# Mutating a nanobody against the small subunit of exodeoxyribonuclease 7

Target, the exodeoxyribonuclease 7 small subunit from Alphaproteobacteria: MTDLGTIEEMSFEQAMAELEKTVNRLESGDTPLDESIRLFEYGSRLKKRCEFTLKAAQEKIEKITLDANGVPEGVEEAPF

Starting nanobody: QVQLQESGGGLVQAGGSLRLSCAASGGTDKIFGMAWFRQAPGKAREFAAGIAVASGRTDYEDSVKGRFTISRDNAKNTMYLQMNSLKPEDTAVYYCAASGLPLLGSWGDEDEFNYWGKGTQVTVSS

The site was mostly helical, with an acidic stretch near the target's N-terminus (D3, E9, E18) and a patch where L39 and Y42 lay among K21, R25, E35 and R38. The binder's CDR2 faced the former, while F32 of CDR1 and much of CDR3 covered the latter.

Numbering is sequential along each chain, not Kabat or IMGT. Mutations are always in the binder, each made on the best design so far, the template. All structures and binding effects were evaluated in silico, and none was measured.

## 1. L103E

For L103E, the model expected binding to fall. The CDR3 leucine had rested against target L4, and the mutant could not be placed reliably. A carboxylate may have been unwelcome so near target D3.

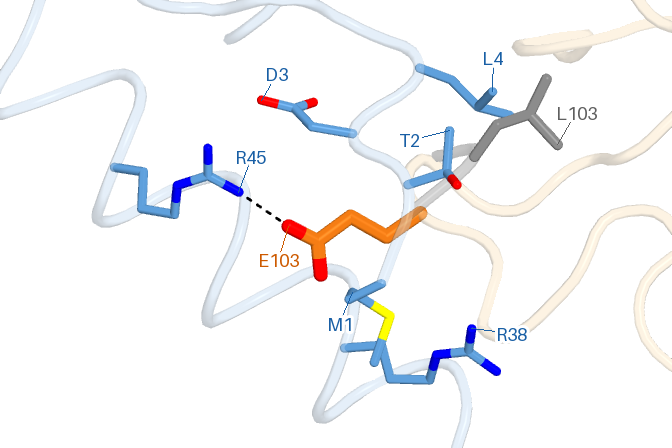
L103E near target D3 and L4, with the old side chain gray, the new one orange and target residues blue. These views use one predicted model apiece and draw its polar contacts as dashes; the discussion ignores those that don't recur across predictions.

## 2. D29M and S55W

Introduced into the template, D29M and S55W produced a predicted loss in binding. D29 in CDR1 had only grazed target K21, and S55 in CDR2 target T6 and M10. With no dependable pose for the mutant, those faint contacts explained little.

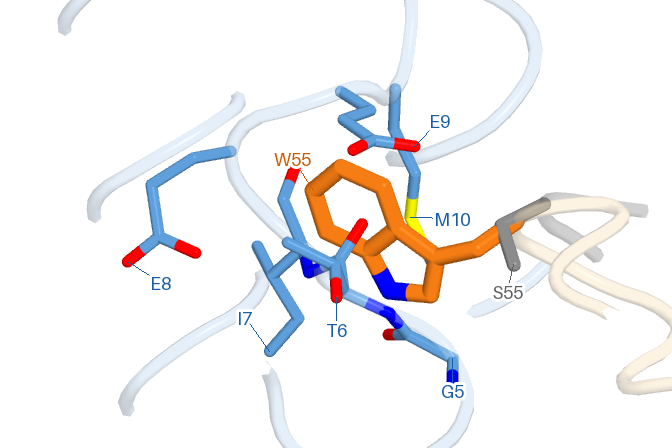
S55W laid onto the template's pose, near target T6 and M10.

## 3. G100P and L101W

G100P with L101W was a probable impairment to binding. In CDR3, the G100 backbone had hydrogen-bonded to target R25, while L101 lay against target E35 and L39. No convincing complex emerged, perhaps because proline constrained the loop or tryptophan crowded it.

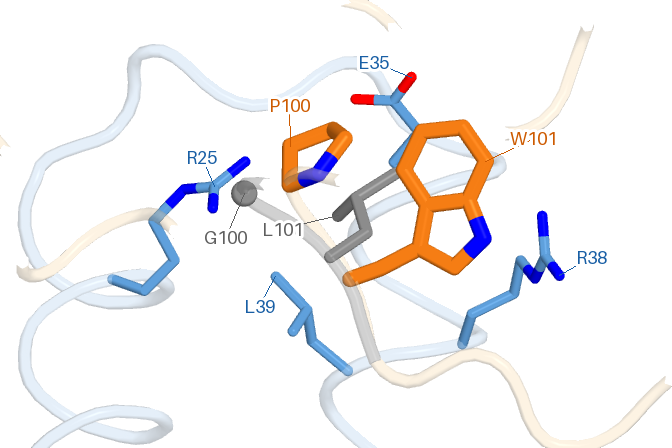
G100P and L101W with target R25, E35 and L39.

## 4. S55R and G100H

S55R and G100H rendered the modelled binder less sticky toward the target. Larger side chains replaced a marginal contact with target T6 and M10 and the glycine bonded to target R25. The docking became uncertain, and neither mutation could be singled out.

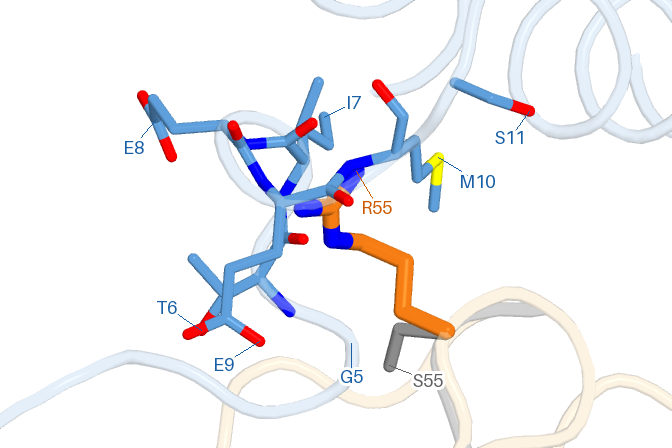
S55R laid onto the template's pose, near target T6, E9 and M10.

## 5. P102R

With P102R, binding was expected to weaken. This CDR3 proline had sat on target L39 and Y42, its backbone hydrogen-bonded to target R38. The mutant found no trustworthy pose, plausibly because a long cation suited neither the hydrophobic surface nor the neighbouring arginine.

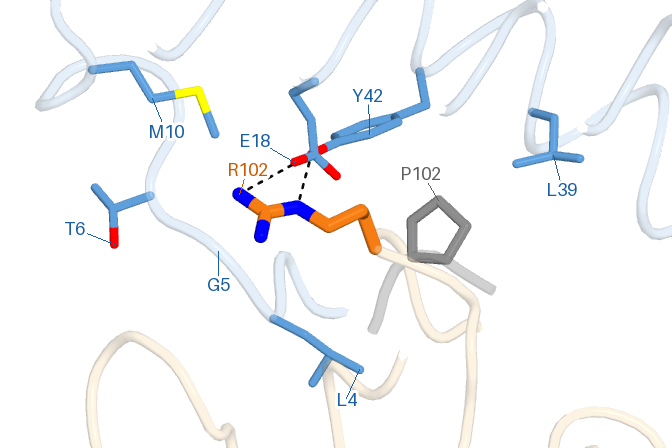
P102R with target L39 and Y42.

## 6. L103R

L103R produced no net change in computed binding. Arginine gave up the contact with target L4 but lay along target D3, forming a salt bridge and a backbone hydrogen bond. The trade looked even, consistent with this corner accepting positive charge more readily than negative. The template kept leucine.

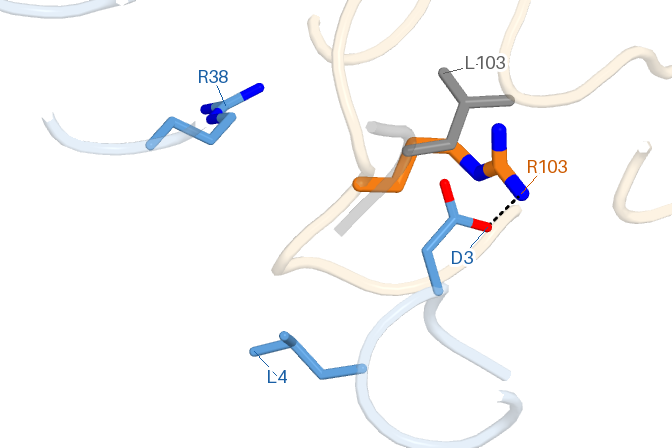
L103R with target D3 and L4.

## 7. F32Q and L101D

The predicted verdict on F32Q with L101D was impaired binding, with no settled pose. The F32 ring had spanned target E18, K21, L39 and Y42, and L101 had touched target E35 and L39. Lost hydrophobic cover or an acid beside E35 could each have been responsible.

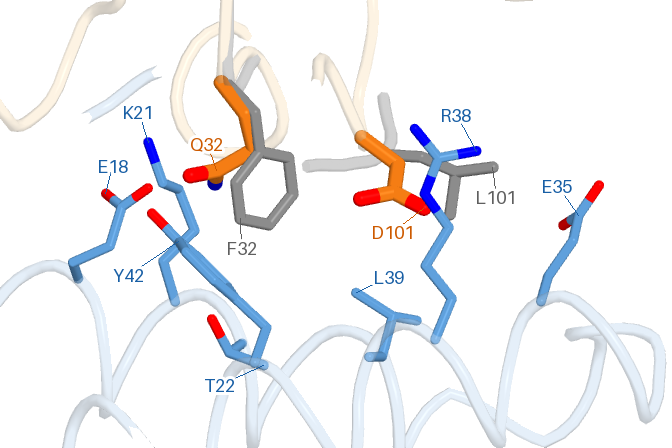
F32Q and L101D laid onto the template's pose, with target K21, E35, L39 and Y42.

## 8. P102V and L103V

P102V and L103V made the binder less sticky in the prediction, and its placement doubtful. The original pair had reached target R38, L39, Y42 and L4. Valine preserved hydrophobicity, so shape or backbone geometry may have mattered.

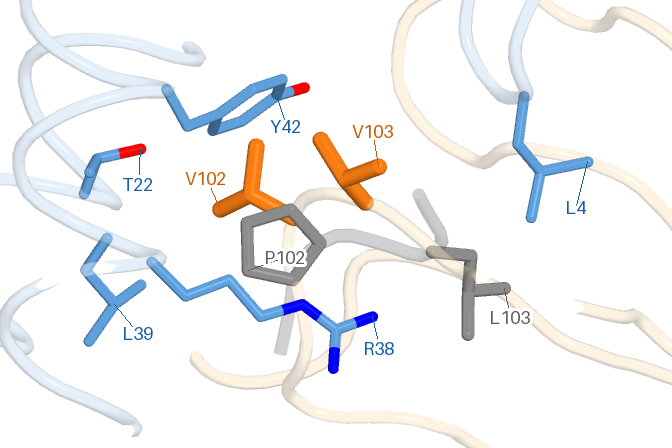
P102V and L103V laid onto the template's pose, with target L4, L39 and Y42.

## 9. A52L

For A52L, the model expected binding to rise sharply. The CDR2 alanine had made no consistent contact, whereas leucine reached target E18, presumably filling space beside its aliphatic stem.

The whole pose shifted. Binder D29 and K30 gained backbone hydrogen bonds to target K21 and R25, and F32 moved from target E18 to T22. Binder A54 lost its bond to target Q14, and L101 left target L39. The benefit may therefore have come from reseating as much as from the new contact. This mutant became the template.

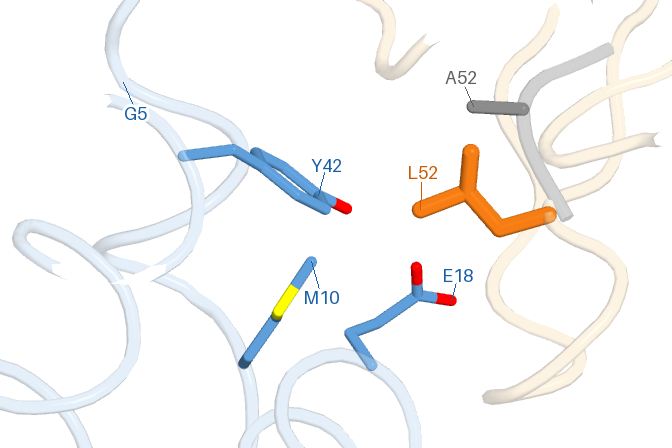
A52L with target M10, E18 and Y42.

## 10. G100T

Introduced into the new template, G100T left predicted binding essentially unchanged. Threonine preserved the backbone hydrogen bond to target R25 and added no contact. Glycine seemed dispensable here, but stayed for now.

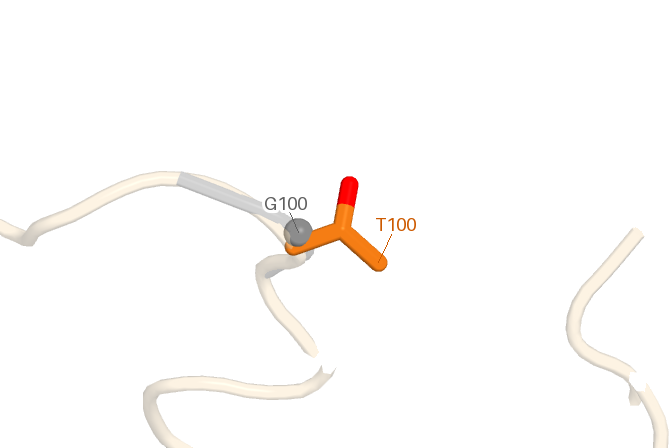
G100T, with no target residue close enough to be drawn.

## 11. D59L and P102W

D59L with P102W was a probable severe impairment to binding, and gave no credible complex. D59 in CDR2 had merely brushed target T2, whereas P102 lay squarely on target L39 and Y42. An oversized indole was the likelier culprit, though it was not tested alone.

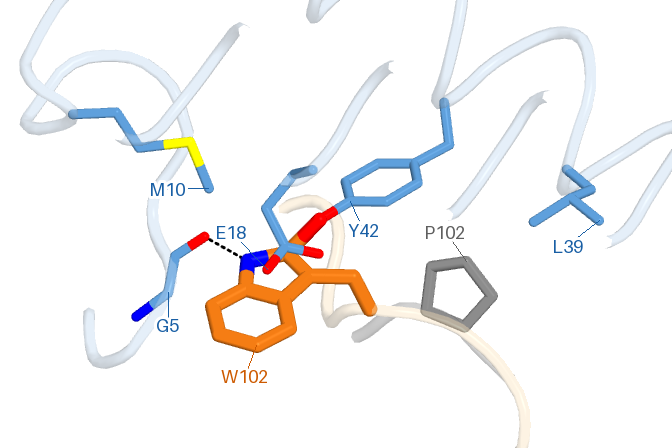
P102W with target L39 and Y42.

## 12. D59T and L101P

D59T and L101P left the modelled binder about as sticky as before. T59 settled against target T2, and P101 retained the leucine's contacts with target E35 and R38. Binder K30 and G100, however, lost their backbone bonds to target R25, possibly cancelling any benefit. Neither mutation was kept.

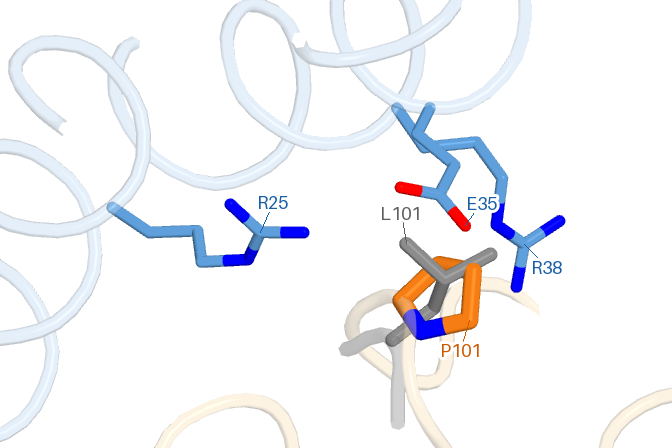
L101P with target R25, E35 and R38.

## 13. S55N and P102A

For S55N with P102A, binding was expected to fall steeply. In this template, S55 lay against target Q14 and E18 and made two hydrogen bonds to E18. Asparagine bonded to target E9 instead, while A102 kept the proline's partners.

The pose moved. Binder L103 gained target D3, E41 and Y42, but L52 lost target E18, and F32 lost target K21 and T22. Losing the hold on E18 was a plausible cause, although either mutation could have triggered the shift.

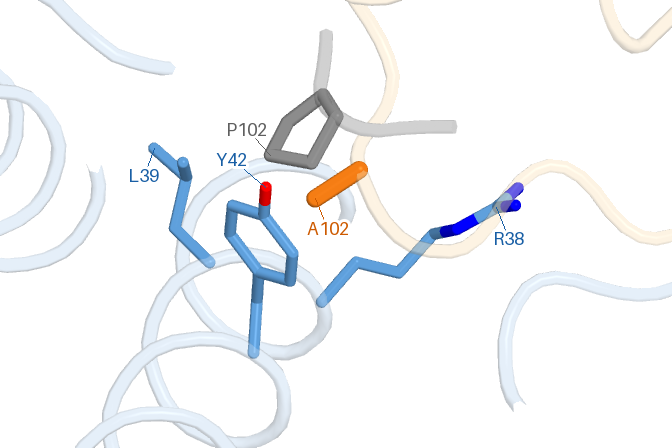
P102A with target R38, L39 and Y42.

## 14. I31L and G33P

Together, I31L and G33P in CDR1 produced a predicted gain in binding. L31 kept the backbone hydrogen bond to target K21, and position 33 still made no regular contact. Binder K30 lost its bond to target R25, and A54 and W107 lost touch with target A17 and T2. The contacts did not explain the gain, though proline may have stiffened the loop. Both mutations entered the template.

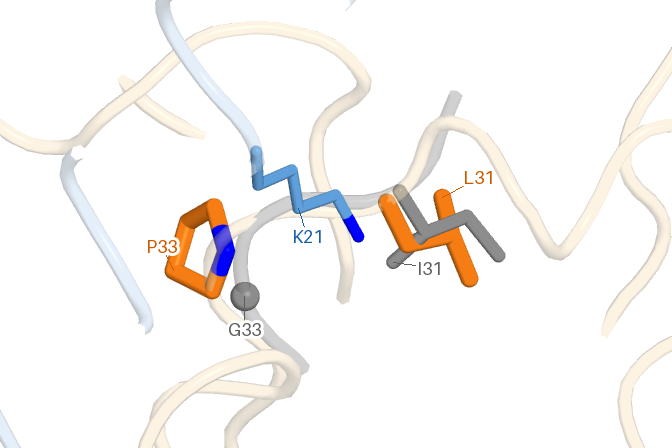
I31L and G33P with target K21.

## 15. L101Y and L104M

L101Y with L104M amounted to a large predicted impairment. Y101 still met target E35 and R38. In the same loop, M104 kept target E41 and Y42 but lost the leucine's contact with R38. So small a difference hardly accounted for the drop.

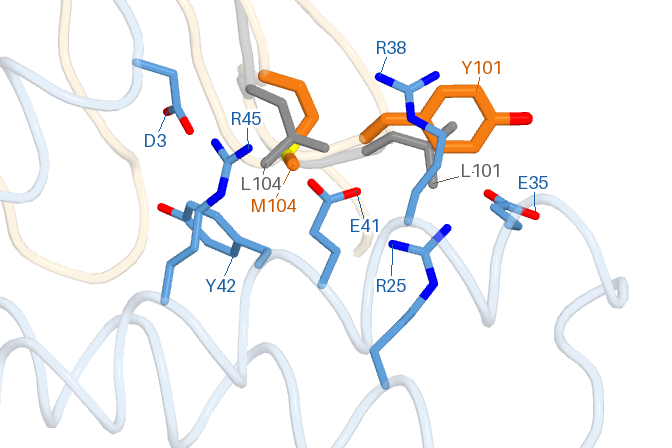
L101Y and L104M with target E35, R38, E41 and Y42.

## 16. F32S and P102M

F32S and P102M rendered the binder far less sticky in the model, with no reliable pose. Both original rings had covered target L39 and Y42, and F32 also reached target K21 and T22. A small hydroxyl and a flexible chain probably could not reproduce that fit.

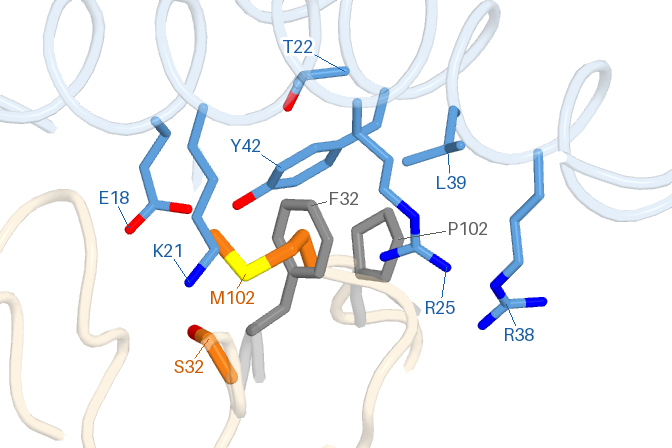
F32S and P102M laid onto the template's pose, with target K21, T22, L39 and Y42.

## 17. K30L and L101V

For K30L with L101V, the model expected a large fall in binding. K30 in CDR1 had only skimmed target K21 and R25, while L101 leaned on target E35 and R38. The mutant could not be docked with confidence, and the old contacts did not reveal why.

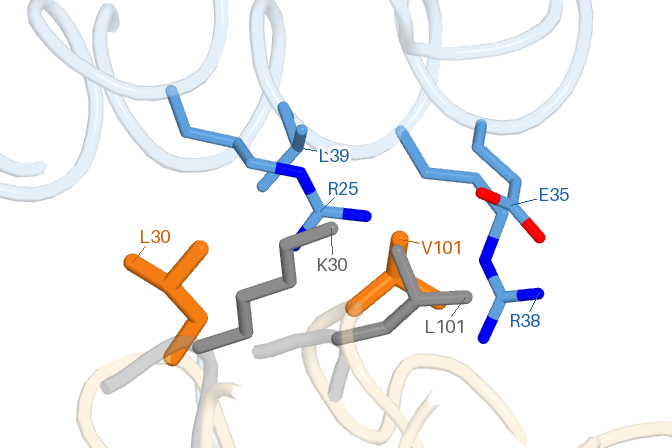
K30L and L101V with target R25, E35 and R38.

## 18. R57F and G100Q

Introduced into the template, R57F and G100Q improved predicted binding. In CDR2, phenylalanine surrendered the arginine's salt bridge and hydrogen bond to target E9, but kept contact with target E9, M10 and Q14 and added T6. Q100 maintained the backbone bond to target R25. Binder F32 also gained R25, while D29 lost its bond to target K21.

An aromatic face near M10 may have been worth more than an exposed ion pair, but glutamine's share was not isolated. Both mutations were kept.

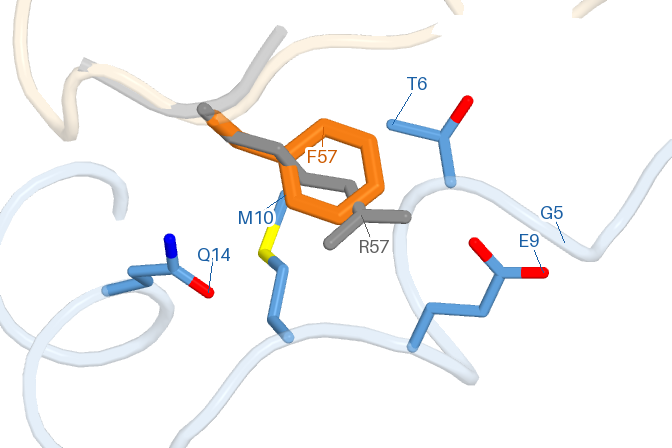
R57F with target T6, E9, M10 and Q14.

## What this target wants from a binder

The best design carried A52L, I31L, G33P, R57F and G100Q. Its modelled interface was confident, and its predicted binding far better than at the start.

Final nanobody: QVQLQESGGGLVQAGGSLRLSCAASGGTDKLFPMAWFRQAPGKAREFAAGILVASGFTDYEDSVKGRFTISRDNAKNTMYLQMNSLKPEDTAVYYCAASQLPLLGSWGDEDEFNYWGKGTQVTVSS

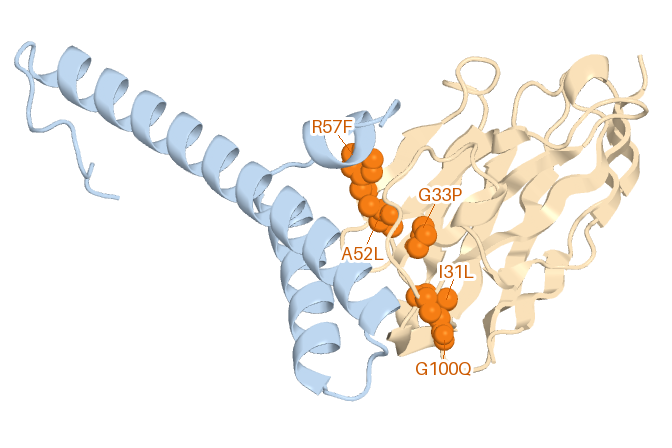
The final complex, with the target pale blue, the binder pale orange and the side chains that differ from the start as orange spheres.

The predictions favored hydrophobic cover over target L39 and Y42, supplied by binder F32 and P102, with L101 and L104 flanking target R38. Every mutant that replaced F32 or P102 fared worse, although only P102R was tested alone. Binder E112 added a salt bridge to R38.

In CDR2, they favored leucine at 52 against target E18, the one gain traced to a single mutation, beside a small hydrogen-bonding serine at 55. An aromatic at 57 suited target T6, E9, M10 and Q14, at least alongside Q100.

Binder positions 31 and 100 held target K21 and R25 through the backbone and allowed some side-chain variety. Proline at 33, paired with L31, was favored without a steady contact of its own.

The predictions argued against an acid at binder position 103 near target D3, and against arginine at 102. Less certainly, since these came in pairs, they disfavored polar residues at 32, larger residues at 55, and aromatics at 101 or 102.